Mutating a nanobody against eIF3 subunit K

The target is eukaryotic translation initiation factor 3 subunit K from leotiomyceta.

Target sequence: MGAAYDFAPERPDHIQQILDGLDRYNPETTGVFQDYVMQQCESQTYDCYANLALLKLYVSRLATPSSTLLA

Starting nanobody, numbered sequentially along the chain: QWQLVESGGGLVQAGGSLRLSCTASGFISSSYSDGWYRQTAGNEREWVAFITSLGNTVYADSVKGRFTISRDNAKNTVYLQMNSLKPEDTAVYYCATETYGGGITTSWGQGTPVTVSS

The two are predicted to dock like this:
């Protein structure tokens, strides 16, 4: 979508592959994305697109599946 | 400083199993995560499985349900249990450790070859 917020030159391959597939919507990836936020803090990097994917996982836990289609 | 040593590779028939091991020699003083990658000649290295410092795991679609990554922190060893192997899994397998001080830095092992015959 927006090119500016998908700019993360240090994104690990495993994060990129999750983001490119259906696992980005899989609640079991929540822990990996949470750990990645901690890794970004420790490494002084940031990855807005991946962090938004984590936020979407949190929002989907609070809403019915149909609410994820509000685009 | 540390070095990563892979073992457990070899020749196996399709449908068979192997367990790869990767042991860190030395001390890792920061938080770290481990992954397994594989590479065939003339191709880019492909990510296979990853385990975070807190023990969360994730897998590439091509190996999901067949491969399991685990870690024994007491032995500084990460494992890749490979079941239901296919000829497409033939590659040199590399372990990698990611550390997070001053950027994301990856240390690589030497590689262990795996051949799956039909």
């Amino acid at each position: 979508m927006g090119a500016a917020y998908d700019f993360a030159p240090e994104r690990p391959d495993h994060i990129q592959q999750i983001l490119d597939g259906l696992d980005r919507y899989n609640p079991e990836t929540t822990g990996v994305f949470q750990d990645y936020v901690m890794q970004q803090c420790e490494s002084q990097t940031y990855d807005c697109y991946a962090n938004l994917a984590l936020l979407k996982l949190y929002v989907s836990r609070l809403a019915t599946p149909s609410s994820t289609l509000l685009a | 400083q540390w070095q990563l040593v892979e073992s457990g590779g070899g020749l196996v028939q399709a449908g068979g199993s192997l367990r790869l091991s990767c042991t860190a020699s030395g001390f890792i003083s920061s938080s770290y995560s481990d992954g397994w990658y594989r590479q065939t000649a003339g191709n880019e290295r492909e990510w296979v499985a990853f385990i975070t410092s807190l023990g969360n795991t994730v897998y590439a679609d091509s190996v999901k349900g067949r491969f399991t990554i685990s870690r024994d922190n007491a032995k500084n060893t990460v494992y890749l249990q490979m079941n239901s192997l296919k000829p497409e899994d033939t590659a040199v397998y590399y372990c990698a450790t990611e550390t997070y001080g001053g950027g994301i830095t990856t240390s690589w092992g030497q590689g262990t070859p795996v051949t799956v015959s039909s």

All structures and outcomes here are computed predictions, unconfirmed by experiment.

1. Binder N56 in CDR2 rests on target G31 and hydrogen-bonds to D35, while G102 in CDR3 grazes target S43. Is N56D with G102D a help, a hindrance, or neither for binding? A predicted hindrance, so the starting design remains the current lead. No reliable pose emerges, perhaps because the added negative charges are repelled by an acidic surface.

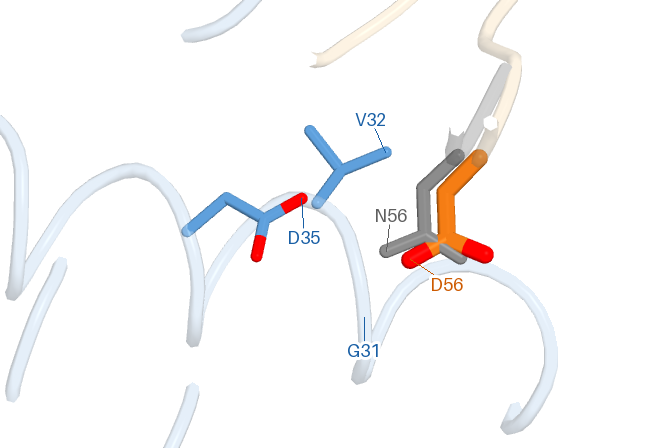
N56D laid onto the earlier pose near target G31, V32 and D35, with the old side chain gray, the new one orange and target residues blue. Each close-up shows one of several predicted models, with close polar atoms joined by dashes; the description keeps to bonds found in a majority of the models.

2. Binder S33 hydrogen-bonds to target Q39, Y100 lies against target Q39 and E42 and bonds backbone to backbone with S43, and binder G101 has no stable contact. With S33G, Y100F and G101M, is it true that the nanobody binds less well? True, predicted binding falls. The pose is uncertain, and no single mutation can be blamed.

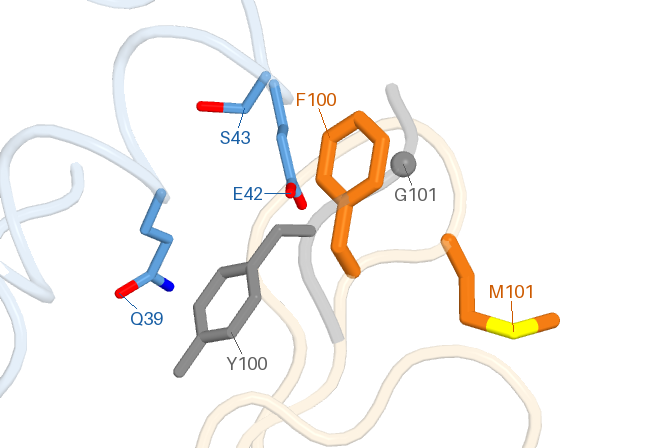
Y100F and G101M, with target Q39, E42 and S43.

3. Binder T52 touches target V32 and hydrogen-bonds to D35, E98 touches target P12, and Y100 meets target Q39, E42 and S43. Could T52Y, E98L and Y100G cost the binder some grip? Yes, the modelled grip loosens. No dependable pose is found. Tyrosine may crowd position 52, while glycine removes a packing ring at 100.

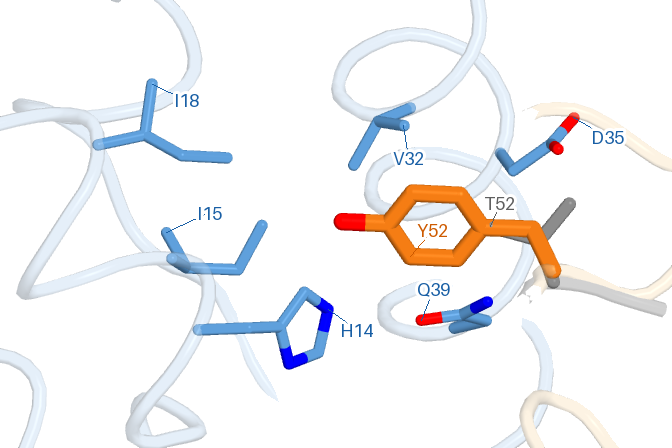
T52Y laid onto the earlier pose, with target H14, V32, D35 and their neighbours.

4. Binder F50 leans on target H14, T52 contacts target V32 and D35, and G101 has no steady partner. Do F50W, T52S and G101R disrupt association? No, predicted association improves, and this becomes the current lead. W50 spans target H14 and V32, S52 keeps the hydrogen bond to target D35, and R101 touches target E42. The backbones of binder Y59 and D61 gain bonds to target Q17, though S33 loses its bond to target Q39. The smaller serine may make room for the larger ring, but the three effects are not separated.

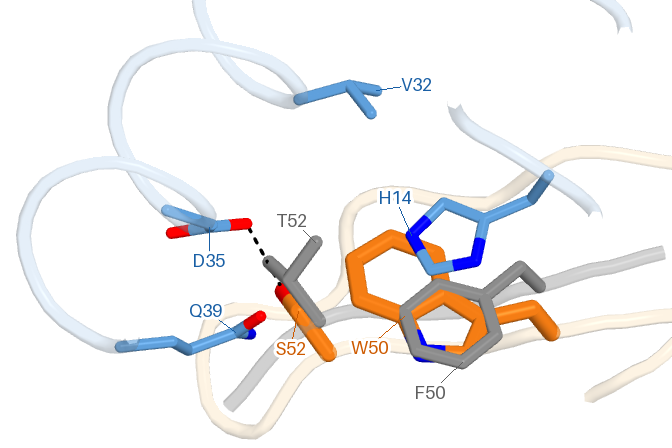
F50W and T52S, with target H14, V32, D35 and Q39.

5. Assume W50H replaces the binder ring that spans target H14 and V32. Is binding predicted to drop? Yes, it is predicted to drop. H50 still touches target H14 and adds a hydrogen bond to it, but loses V32, and the backbone bonds to target Q17 disappear. A broad nonpolar surface seems worth more here than an extra polar bond.

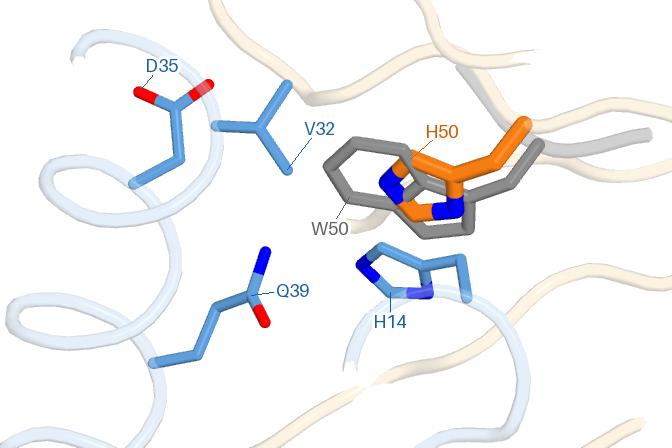
W50H, with target H14, V32, D35 and Q39.

6. Binder S31 hydrogen-bonds to target E42, R101 touches that same glutamate, and W50 covers target H14 and V32. Are S31Y, W50F and R101G likely to strengthen binding? No, they are predicted to weaken it greatly. The binder has no clear placement. Undoing part of round 4 may contribute, as may the bulk at 31.

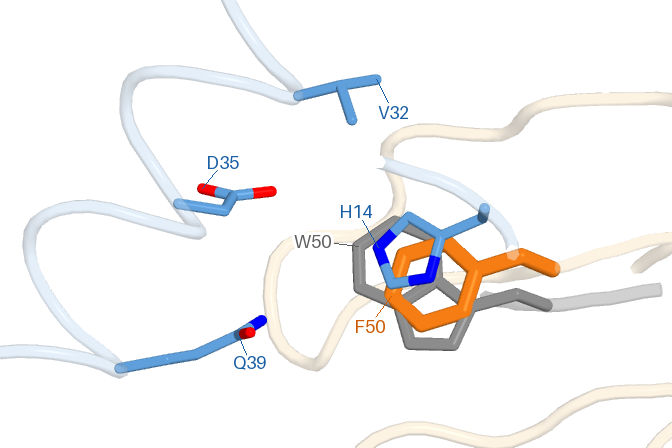
W50F, with target H14, V32, D35 and Q39.

7. Binder S31 bonds to target E42, and G103 brushes target S43. What is the verdict on S31R with G103M: help, hindrance, or neither? A large hindrance to predicted binding. Arginine could in principle pair with glutamate, but no trustworthy pose forms. Long side chains may fit poorly at one or both positions.

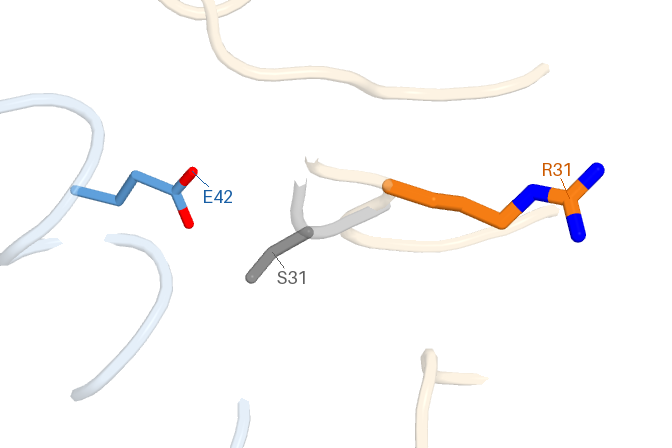
S31R laid onto the earlier pose, with target E42.

8. Binder S31 bonds to target E42, Y100 contacts target Q39, E42 and S43, and I104 sits against target E10 and S43. Is it true that S31I, Y100T and I104L leave a poorer binder than the current lead? True, a far poorer one by prediction. The pose is unresolved. Losing the serine hydroxyl or the aromatic ring could each plausibly contribute.

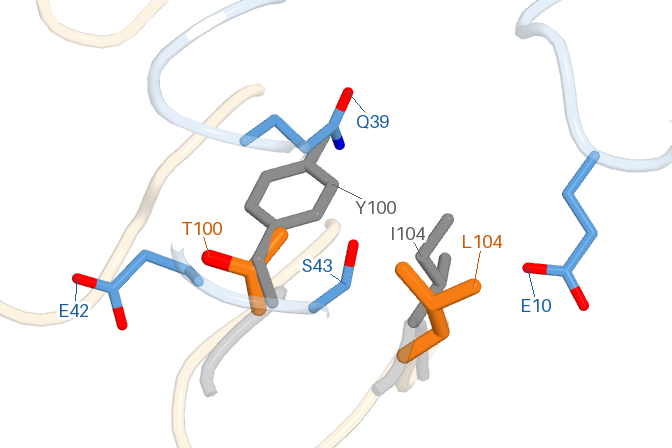
Y100T and I104L, with target E10, Q39, E42 and S43.

9. Binder N56 touches target G31 and bonds to D35, while the backbone of binder Y59 bonds to target Q17. Could N56Q and Y59M cost some grip? Yes, the computed grip loosens sharply. There is no reliable pose to inspect. Glutamine's extra carbon may misplace the amide, though the change at 59 could also matter.

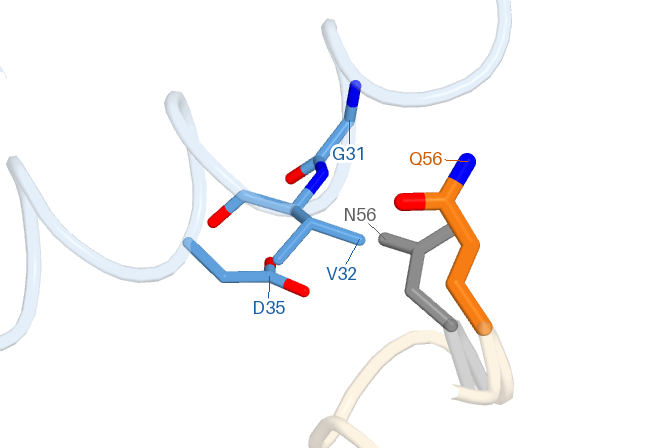
N56Q laid onto the earlier pose, with target G31, V32 and D35.

10. Binder L54 in CDR2 only skims target D35. Does L54R disrupt association? No, association is predicted to improve, and R54 joins the current lead. The arginine forms a salt bridge with target D35 and a hydrogen bond to the backbone of target G31. The gain probably comes from replacing an underused nonpolar group with a positive charge that reaches the acid.

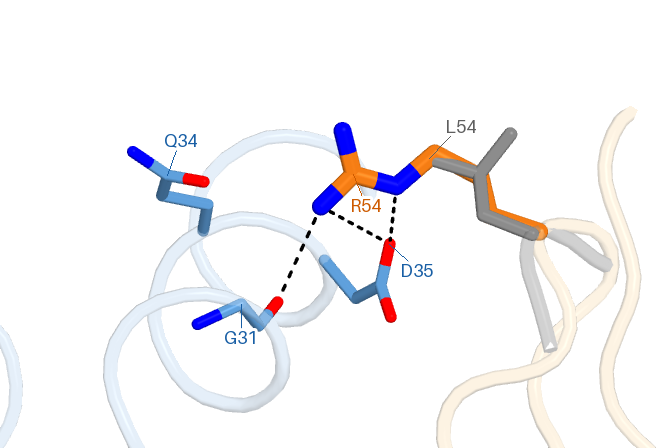
L54R, with target G31, Q34 and D35.

11. Binder S33 now just grazes target Q39, W50 covers target H14 and V32, and Y100 engages target Q39 and S43. If S33Q, W50N and Y100T are introduced, is binding predicted to drop? Yes, steeply. No convincing pose remains, possibly because aromatic packing is stripped from CDR2 and CDR3 at once.

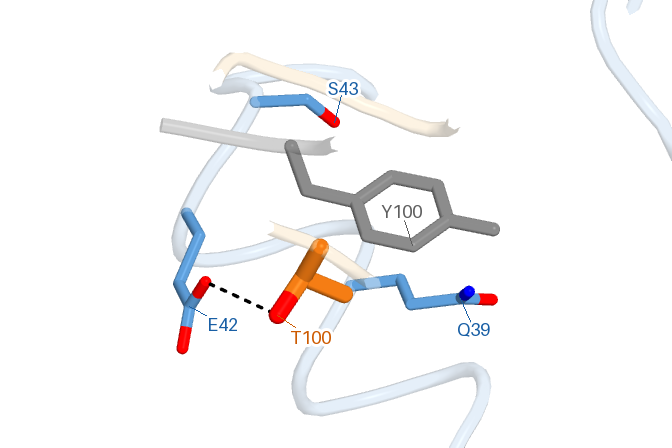
Y100T, with target Q39, E42 and S43.

12. Binder S52 hydrogen-bonds to target D35, while Y100 lies against target Q39 and S43 and bonds to the latter's backbone. Are S52T and Y100F likely to strengthen binding? No, predicted binding is much weaker. The pose shifts: T52 touches target V32 while W50 loses it, F100 retains only packing against target S43, and S31 loses its bond to target E42. Threonine's methyl may compete with the tryptophan, or the tyrosine hydroxyl may matter.

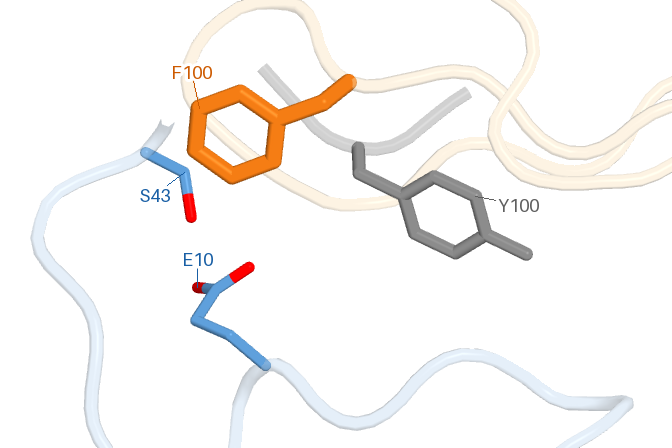
Y100F, with the old binder laid onto the new pose beside target E10 and S43.

13. Binder V58 nestles among target H14, I18 and V32, and R101 now only brushes target E42. Is V58Y with R101H a help, a hindrance, or neither? A major predicted hindrance. In a shifted pose, Y58 hydrogen-bonds to target G31 and D35 but leaves H14 and I18, and binder H101 finds no stable partner. Tyrosine seems too large for the valine's niche.

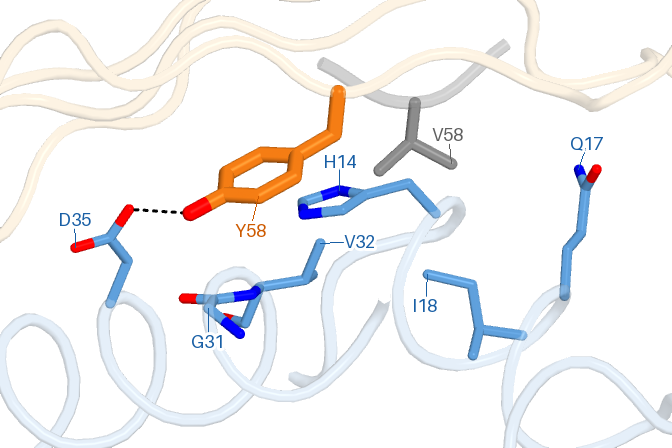
V58Y, with target H14, Q17, I18, G31, V32 and D35.

14. The current lead still has V58 against target H14, I18 and V32. Is it true that V58Y alone makes it bind less well? True, predicted binding is far weaker, so the previous loss does not require R101H. Y58 again abandons target H14 and I18 for G31 and D35, and binder R54 loses its bond to target G31. The new hydrogen bonds apparently cannot repay the lost packing.

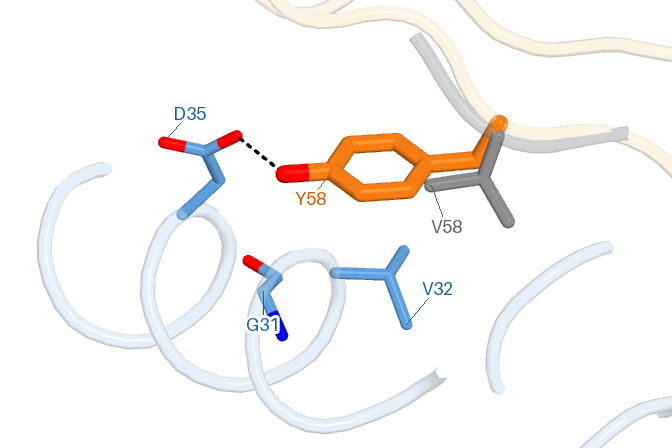
V58Y, with the old binder laid onto the new pose beside target G31, V32 and D35.

15. Binder W50 bridges target H14 and V32, and R101 lightly touches target E42. Could W50F and R101T cost some grip? Yes, the predicted grip loosens greatly. The binder shifts, with F50 meeting target H14 and Q17 but not V32. T101 has no lasting contact, binder W47 leaves target D13 and H14, and S31 releases target E42. This fits a preference for tryptophan at 50, although R101T may share the blame.

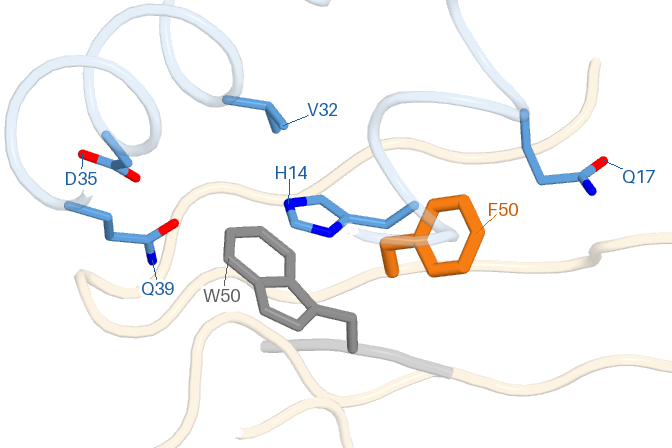
W50F, with target H14, Q17, V32, D35 and Q39.

16. Binder T57 scarcely reaches target V32, and T106 in CDR3 has no steady contact. Do T57I and T106R disrupt association? No, modelled association improves, and both enter the current lead. I57 remains marginal and R106 finds no stable partner, while R54 loses its bond to target G31 and Y100 its packing against target S43. The contacts do not explain this gain.

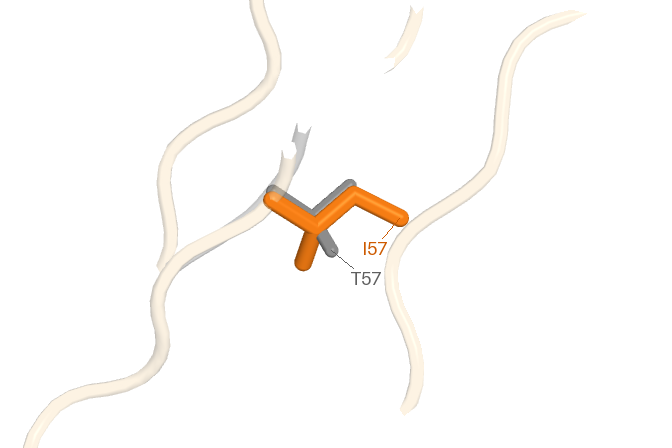
T57I, with no target residue close enough to be drawn.

17. Binder Y100 rests on target Q39 and bonds to the S43 backbone, while G103 grazes target E42 and S43. Assuming Y100R and G103R are introduced, is binding predicted to drop? Yes, it is predicted to fall. Neither arginine holds a target contact, and binder S31 loses its bond to target E42. Positive charge without a partner seems a poor trade for the tyrosine's contacts.

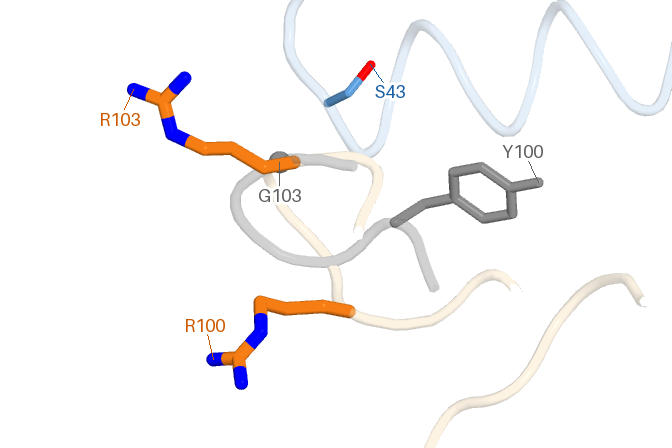
Y100R and G103R, with the old binder laid onto the new pose beside target S43.

18. Binder G103 makes only glancing contact with target E42 and S43. Is G103K alone likely to strengthen binding? No, it is expected to weaken it severely. K103 finds no steady partner, and the bonds from binder S31 to target E42 and from binder Y100 to target S43 vanish. Glycine may permit a loop shape or close approach that longer residues prevent.

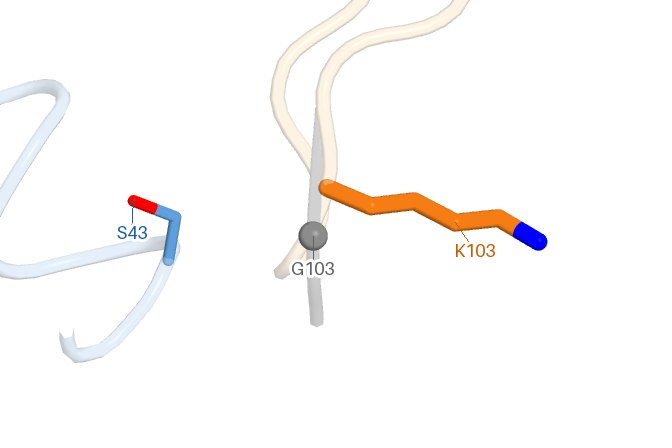
G103K, with target S43.

The best design comes from round 16 and carries F50W, T52S, L54R, T57I, G101R and T106R. It is predicted to bind far better than the start, with moderate confidence in its interface.

Final sequence: QWQLVESGGGLVQAGGSLRLSCTASGFISSSYSDGWYRQTAGNEREWVAWISSRGNIVYADSVKGRFTISRDNAKNTVYLQMNSLKPEDTAVYYCATETYRGGITRSWGQGTPVTVSS

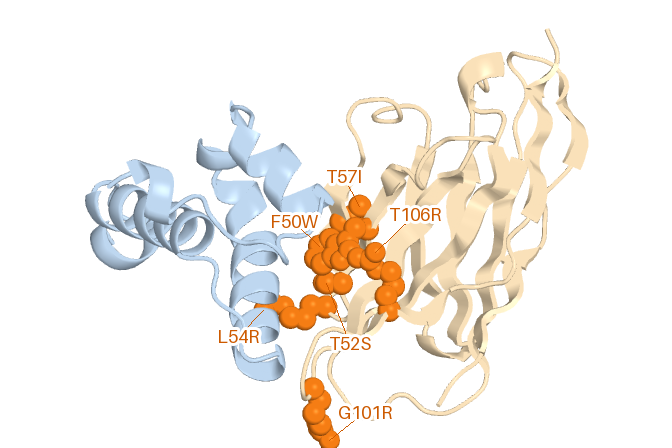
The final complex, with the target pale blue, the binder pale orange and side chains that differ from the start as orange spheres.

What does this target want from a binder? The predictions favor fitted nonpolar packing over target H14, I18 and V32, with a broad tryptophan at binder position 50 and a compact valine at 58. Around target D35 they favor short hydrogen-bonding residues, binder S52 and N56, plus a salt bridge from R54. The framework also contributes: W47 covers target D13, H14 and Q17, K64 pairs with target D23, and D61 joins CDR2's Y59 in bonding to target Q17.

Near target Q39, E42 and S43, the favored designs keep binder S31, Y100 and the glycines at 102 and 103, with I104 against target E10. Single mutations support the choices at 50, 54, 58 and 103, while the others rest on combined changes or modelled contacts alone. The predictions discourage shrinking the ring at 50, adding bulk at 58 or 103 and, more tentatively, adding acids near this acidic surface. Positive charge is most clearly favored where it reaches a specific partner, and new hydrogen bonds are a poor bargain when they cost established packing.